# Mutating a minibinder against HmrR

The target is the HTH-type transcriptional regulator HmrR.

Target sequence: MRIGEAAEKAGLGATAIRFYEKEGVLPAPGRTASGYRDYTDADVSVLRFVRRARSLEIPLDDIREIVDLRTRGQAPCDVVRSVIAREAATIDARIEELQMLREELAQLSEVADKAVETLQGGDCVCHIIDVETAASR

Starting minibinder: GPDEPVDIDQLFAFLQKRSRGNRAAYRLAEALENLMTDKELKELVEQGMTIKELFEALRDIAGVSEEAMEELREDFLRYLASQ

This is the structural model for those sequences.
């Protein structure tokens, strides 16, 4: 099939399909007698897999490895399991970082509230930056 | 508008500014960098790909949702109008 039909069946635009060919994620398609790219149902199946894997934020290098194993007739189960575990661990690490940041902001908010209460009683000046700078020393 | 040719440098700047607070913007910026690394695809984009066409290509390369892509495209159009 031509690139337009492959795009429609895969749910990807032609530019994205050409991008994945250039990245070596999709194997080079066959050619028609006229020299046009001739995509198969197997190529569309690879493109659908790539679309889903990208939506899960799986890196292109990992997707390329999985597609290469499938193309060679090998079962990529261990690689896929390893990729999923690594991506889940990356997400867990990011969640922890965001929780720590939230806690730091909560502590800064408490410091700022105390500074406002102390200073607004006498002088109407907020020294949140000065309090924070002293605390970080 | 969305049917005008894209200024790649402006698009990069817009996406990078939003990347910290918007995961879709981060992923579109990464996709744009990868797309523009290939000489042939870079030339295809620079030959007059519209803002609408480029955002659709980046959506498909990055794997972001149509809704997230459309929101960022409309934000970019507002950003351009404010320049």
């Amino acid at each position: 099939m031509r690139i337009g039909e492959a795009a429609e069946k895969a749910g990807l635009g032609a530019t994205a399909i050409r991008f994945y060919e250039k990245e070596g994620v999709l194997p080079a398609p066959g050619r028609t007698a006229s020299g046009y790219r001739d995509y198969t149902d197997a190529d569309v199946s690879v493109l659908r897999f790539v679309r889903r894997a990208r939506s899960l934020e799986i890196p292109l290098d990992d997707i390329r490895e999985i597609v290469d194993l499938r193309t060679r007739g090998q079962a990529p189960c261990d690689v896929v399991r390893s990729v999923i575990a690594r991506e889940a661990a990356t997400i867990d690490a990011r969640i922890e970082e965001l929780q720590m940041l939230r806690e730091e902001l909560a502590q800064l908010s408490e410091v700022a509230d105390k500074a406002v209460e102390t200073l607004q009683g006498g002088d109407c000046v907020c020294h949140i930056i000065d309090v924070e700078t002293a605390a970080s020393r | 508008g969305p049917d005008e040719p894209v200024d790649i440098d402006q698009l990069f700047a817009f996406l990078q500014k939003r990347s910290r607070g918007n995961r879709a913007a981060y992923r579109l910026a990464e996709a744009l960098e990868n797309l523009m690394t290939d000489k042939e695809l870079k030339e295809l984009v620079e030959q007059g790909m519209t803002i609408k066409e480029l955002f659709e290509a980046l959506r498909d390369i990055a794997g972001v949702s149509e809704e997230a892509m459309e929101e960022l495209r409309e934000d970019f159009l507002r950003y351009l109008a404010s320049q």

All structures here are computed, and so is every verdict on whether a mutation helps, harms or leaves binding alone; nothing was measured.

## Design 1: G21K

Binder G21, in helix 1, has no lasting contact with the target. Lysine here is predicted to be tolerated, with essentially no change. K21 makes no stable contact either, probably because it lies outside the interface. The starting sequence remains the current lead, the design that each new one is built from and compared with until it is beaten.

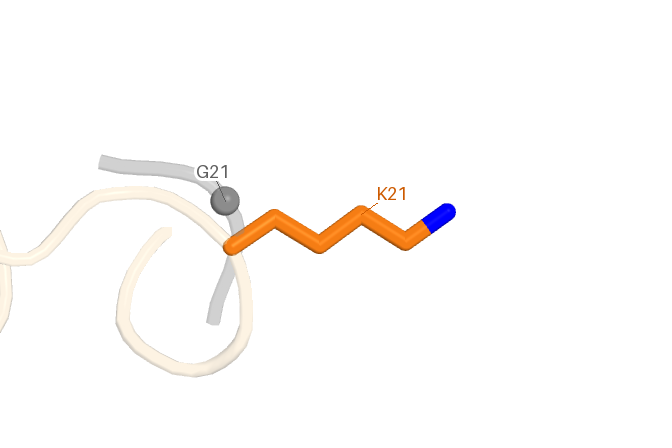
G21K, with the old side chain in gray and the new in orange; target residues are blue in these close-ups, but none is near enough to appear here. Throughout, dashed lines are the polar contacts of just the one model drawn; the text follows the consensus of the predictions, so the two can differ.

## Design 2: R27H and I61L

Binder R27, in helix 2, lies against target E57, forms a salt bridge with it and hydrogen-bonds to the backbone of target R54, despite their like charges. Binder I61, in helix 4, rests on target A16 and F19, and its backbone hydrogen-bonds to target Y20 and R54.

Together the mutations are predicted to destabilize the complex severely, and both are dropped. No reliable binding arrangement emerges. Histidine may lack arginine's reach, or leucine's different branching may fit poorly.

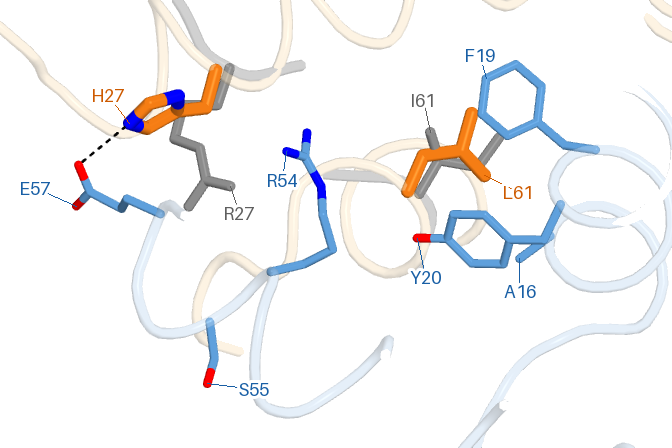
I61L and R27H with target A16, F19, Y20, R54, S55 and E57.

## Design 3: E40R

Binder E40, in helix 3, touches target K22 and pairs with its charge. Reversing that charge is predicted to be highly damaging, so E40 stays. R40 loses the salt bridge and sits near target R37, probably trading attraction for repulsion.

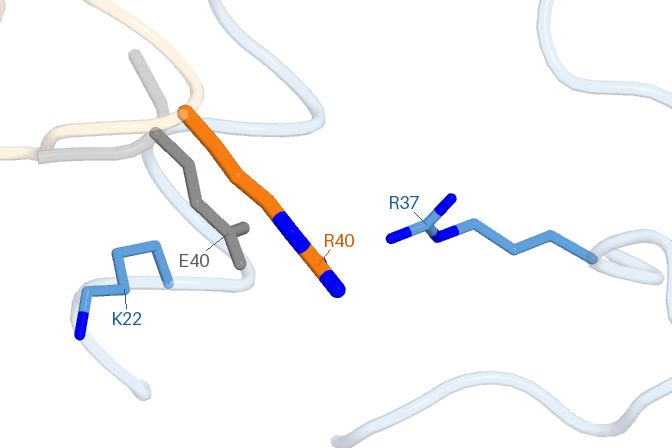
E40R with target K22 and R37.

## Design 4: D38N and M49R

Both binder residues are in loops. D38 contacts target K22 through a salt bridge, while M49 only grazes target T15.

The prediction is a large destabilization, and neither mutation is kept. The binder cannot be placed with confidence. Losing the charge pair could contribute, but the effect of the new arginine cannot be separated from it.

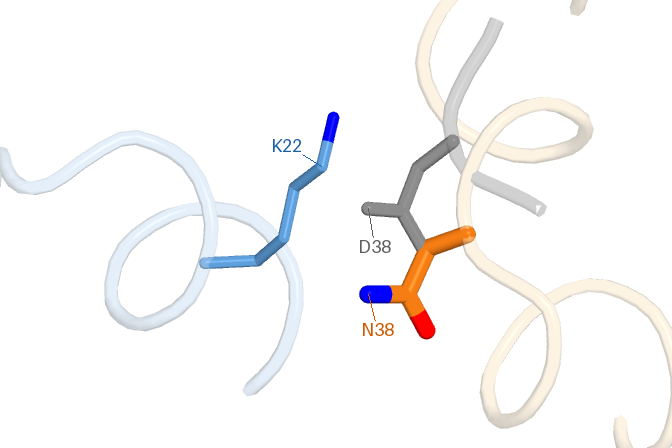
D38N with target K22.

## Design 5: R23K

Binder R23, in helix 2, forms a salt bridge with target E57. Lysine is predicted to be damaging and is not adopted. K23 keeps the bridge and also lies against E57, so the contacts do not explain the loss.

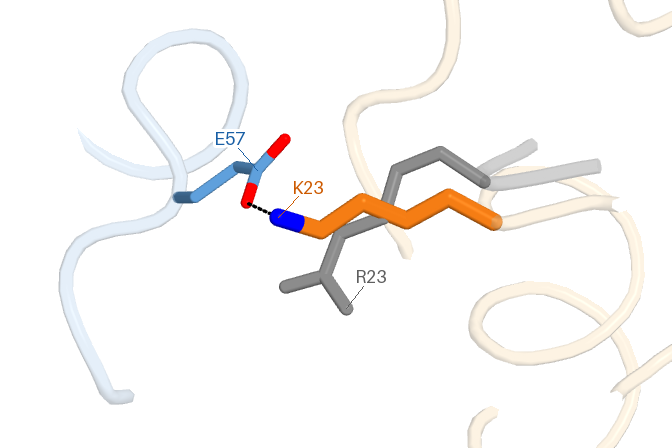
R23K with target E57.

## Design 6: L35I

Binder L35, in helix 2, brushes target T15 and F19. Its isomer is predicted to destabilize the complex, leaving the current lead unchanged. I35 has no persistent target contact. Branching next to the backbone may shorten its reach or suit the helix less well.

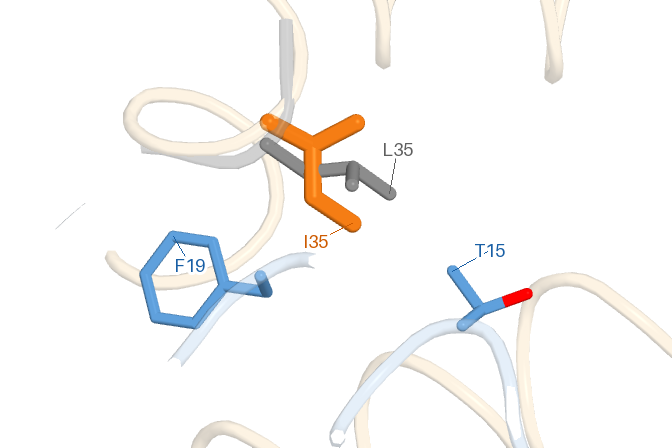
L35I with target T15 and F19.

## Design 7: L35V and A62R

Binder L35 lightly touches target T15 and F19, and binder A62, in helix 4, just reaches target R54. This pair is predicted to be very damaging and is discarded.

The model finds no convincing complex. Valine branches early, like isoleucine, and R62 could bring bulk and positive charge too close to target R54. Either might be responsible.

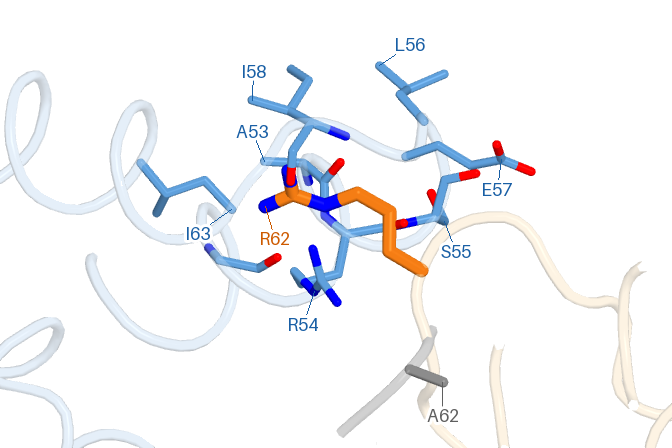
A62R, laid onto the earlier design's pose, with target V50, A53, R54, S55, L56, E57, I58 and I63.

## Design 8: M49Q and I61Y

Binder M49 skims target T15. Binder I61 sits against target A16 and F19, with backbone hydrogen bonds to target Y20 and R54.

Strong destabilization is predicted, so the current lead stands. The binder's placement becomes uncertain. Tyrosine may be too large for the space isoleucine fills, though Q49 could share the blame.

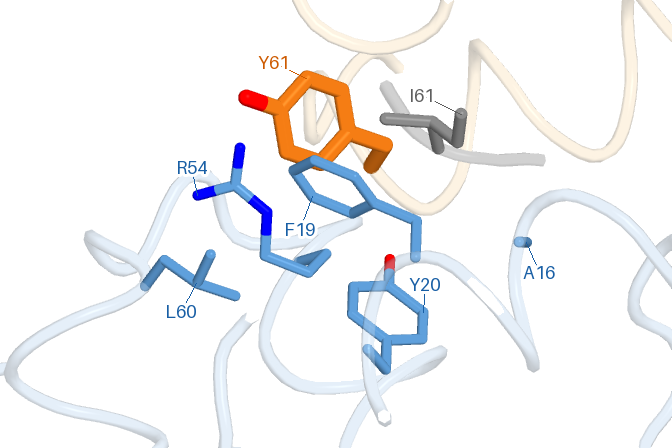
I61Y with target A16, F19, Y20, R54 and L60.

## Design 9: R23H

Binder R23 contacts the target through its salt bridge to E57. Histidine is predicted to be advantageous, and this design becomes the current lead.

H23 lies against target E57 and hydrogen-bonds to both it and target R94. A compact, mostly neutral ring that can donate and accept hydrogen bonds plausibly suits this mix of charges better than arginine or lysine does.

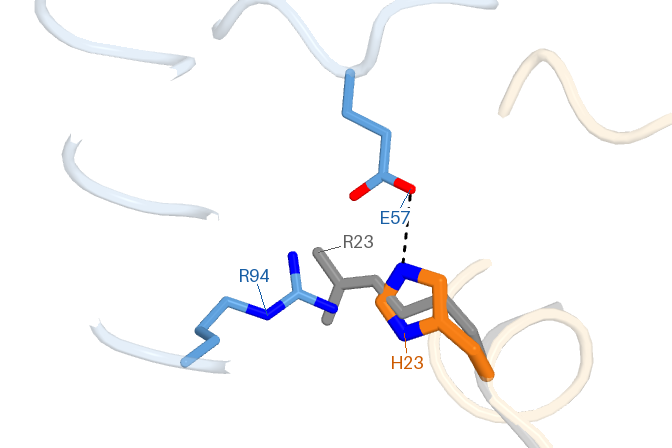
R23H with target E57 and R94.

## Design 10: R27H and A57Q

Binder R27 engages target E57 and the backbone of target R54, while binder A57, in helix 4, rests on target T15. The combination is predicted to destabilize the complex greatly and is not carried forward.

Q57 touches target G13 and T15 and hydrogen-bonds to the backbone of target T15 and A16. However, H27 holds no steady contact, and binder H23 no longer lies against target E57. The losses around E57 may outweigh the gains, although neither mutation is tested alone.

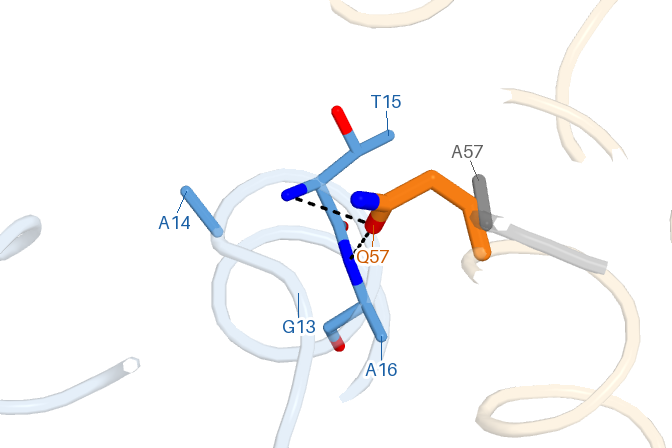
A57Q with target G13, A14, T15 and A16.

## Design 11: E40M

Binder E40 lies against target K22 in a salt bridge. With methionine, the prediction is a less stable complex, so glutamate is retained. M40 makes no lasting target contact. Removing the negative charge costs less than reversing it did, which fits a role for charge pairing here.

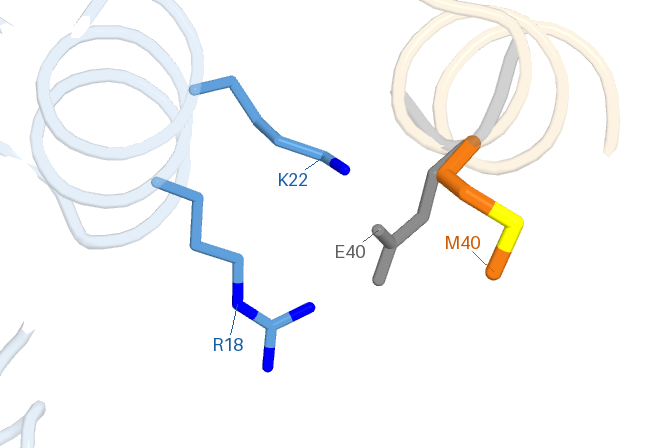
E40M with target R18 and K22.

## Design 12: R27E and L35I

Binder R27 bridges to target E57 and hydrogen-bonds to the backbone of target R54; binder L35 lightly contacts target T15 and F19. These mutations are predicted to be severely damaging, and both are set aside.

No dependable complex is modelled. L35I was already unfavorable alone, and E27 probably adds to the harm by facing target E57 with a like charge.

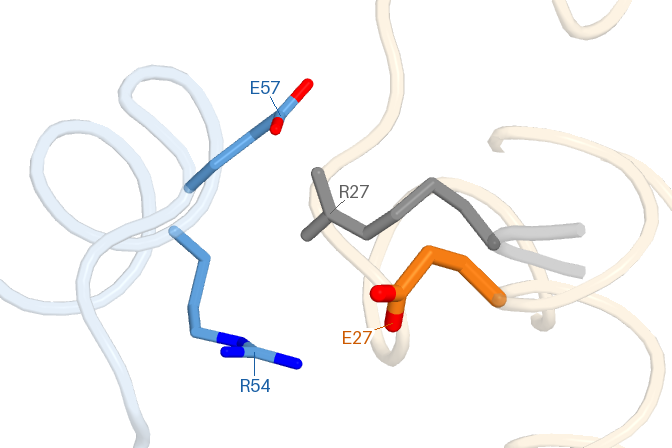
R27E with target R54 and E57.

## Design 13: D60W

Binder D60, in helix 4, touches target L12 and hydrogen-bonds to the backbone of target G13. Its own backbone hydrogen-bonds to target Y20. Tryptophan is predicted to destabilize the complex sharply, so D60 remains.

W60 keeps the L12 and Y20 contacts and reaches target R51 and S55, but loses the G13 bond. Binder L35 settles against target T15, and the backbone of binder A62 bonds to target R54. Meanwhile binder H23 lets go of target E57, and binder R27 loses its bond to the R54 backbone. The bulky ring seems to shift the binder, gaining contacts at the expense of more valuable ones.

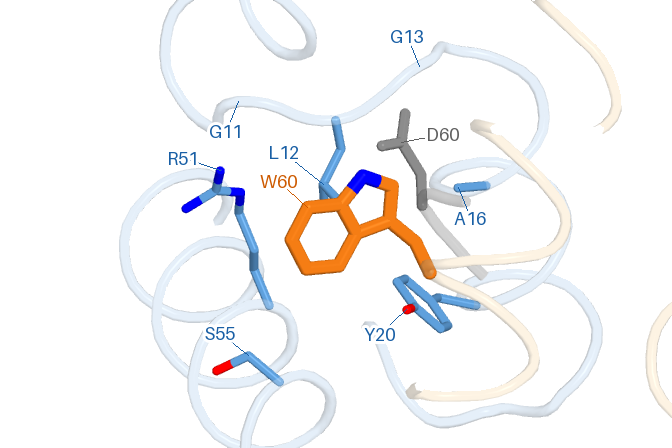
D60W with target G11, L12, G13, A16, Y20, R51 and S55.

## Design 14: H23R and G63P

Binder H23 rests on target E57 and hydrogen-bonds to it and to target R94. Binder G63, in a loop, is in marginal contact with target R54 and S55.

The pair is predicted to be very damaging, and the current lead holds. The binding arrangement is unresolved. Restoring arginine undoes an earlier gain, and proline may forbid a backbone shape that glycine allows.

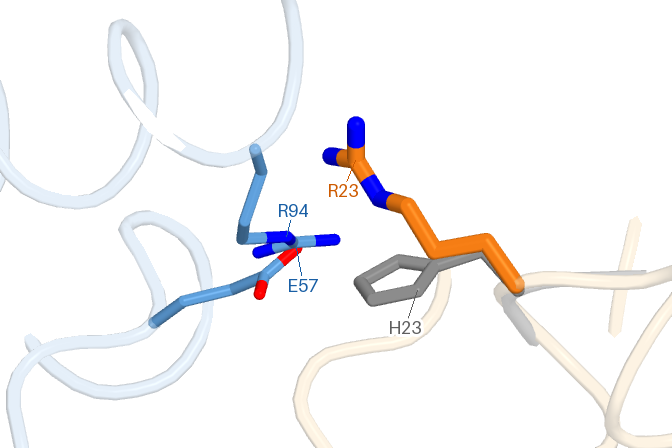
H23R, laid onto the earlier design's pose, with target E57 and R94.

## Design 15: N34G and D38H

Binder N34, in helix 2, lies against target F19. In the current lead, binder D38 touches target K22 without a salt bridge. These mutations are predicted to stabilize the complex, and both join H23 in the current lead.

G34 scarcely touches F19, while H38 contacts target F19 and K22 and hydrogen-bonds to target E23. Glycine may make room for the ring, but the credit cannot be divided between the two mutations.

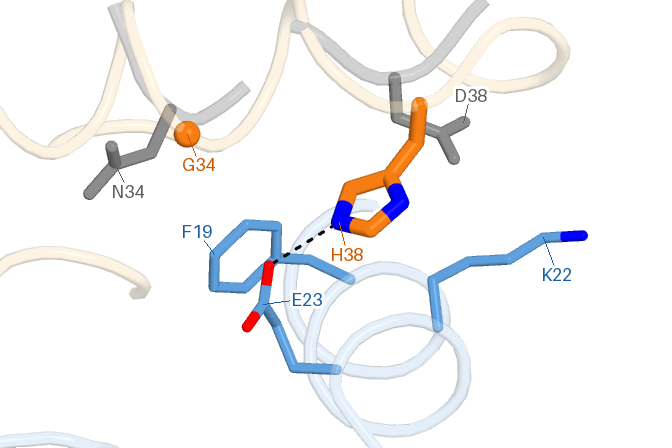
D38H and N34G with target F19, K22 and E23.

## Design 16: H38T

Binder H38 spans target F19 and K22 and hydrogen-bonds to target E23. Threonine is predicted to be damaging, so histidine is kept. T38 retains only the K22 contact. This suggests that the ring's reach to F19 and E23 matters, at least when G34 is present.

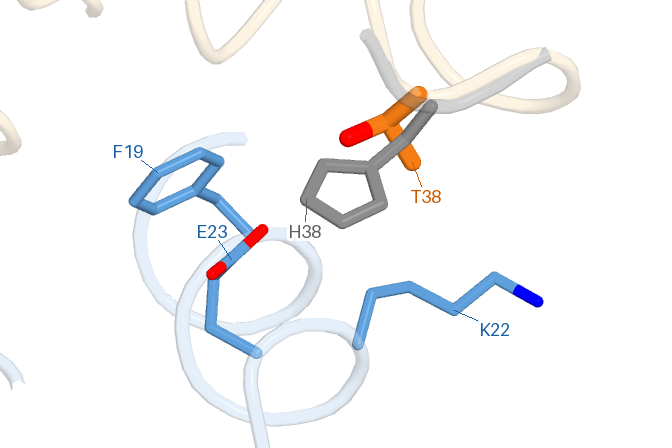
H38T with target F19, K22 and E23.

## Design 17: R27Q and E40Y

In the current lead, binder R27 lies against target E57 and hydrogen-bonds to the backbone of target R54. Binder E40 forms its salt bridge with target K22.

A large loss of stability is predicted, and neither mutation is retained. The model gives no trustworthy placement, perhaps because polar anchors at two separate patches change at once.

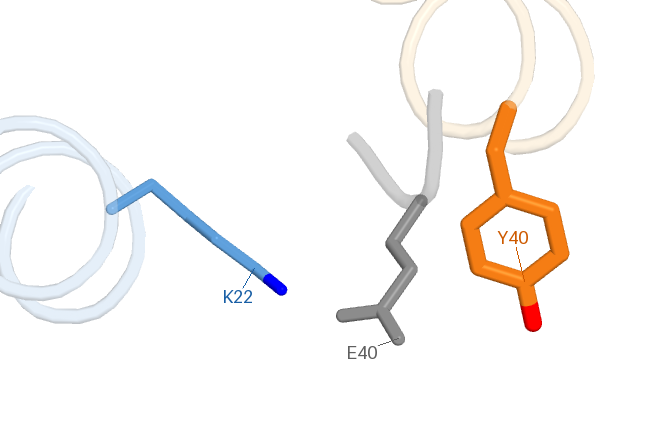
E40Y, laid onto the earlier design's pose, with target K22.

## The final lead

Design 15, carrying R23H, N34G and D38H, is the best overall. It is predicted to bind better than the starting minibinder, and its interface is modelled with confidence.

Final sequence: GPDEPVDIDQLFAFLQKRSRGNHAAYRLAEALEGLMTHKELKELVEQGMTIKELFEALRDIAGVSEEAMEELREDFLRYLASQ

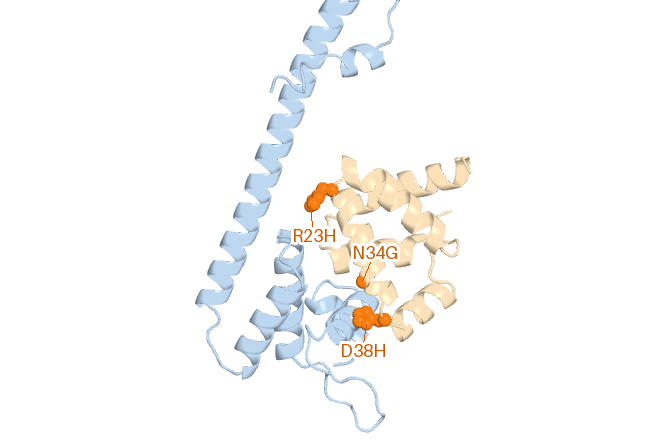
The whole final complex, with the target in pale blue, the binder in pale orange and the side chains that differ from the start as orange spheres.

## What HmrR wants from a binder

Around target E57 and R54, the predictions favor histidine at binder position 23 over arginine or lysine. H23 keeps its E57 contacts in the final model, though its bond to target R94 is absent there. Arginine appears preferred at position 27, where it reaches both E57 and the R54 backbone. Every design replacing it fares much worse, but each also carries a second mutation.

Around target F19, K22 and E23, the predictions favor histidine at binder position 38, tested alongside G34, and a negative charge at position 40. Binder L41, never mutated, supplies a hydrophobic side chain against target R18, F19 and K22.

Helix 4 completes the interface. The favored design keeps a small A57 against target T15, a compact, polar D60 by target L12 and G13, and an aliphatic I61 on target A16 and F19. The backbone at positions 60 and 61 hydrogen-bonds to target Y20. The preferences at 57 and 61 are less certain, since they rest on paired mutations.

The predictions argue against arginine or methionine at binder position 40, tryptophan at 60 and early-branching side chains at 35. They also disfavor gaining contacts in one patch while losing the hold on target E57 and R54.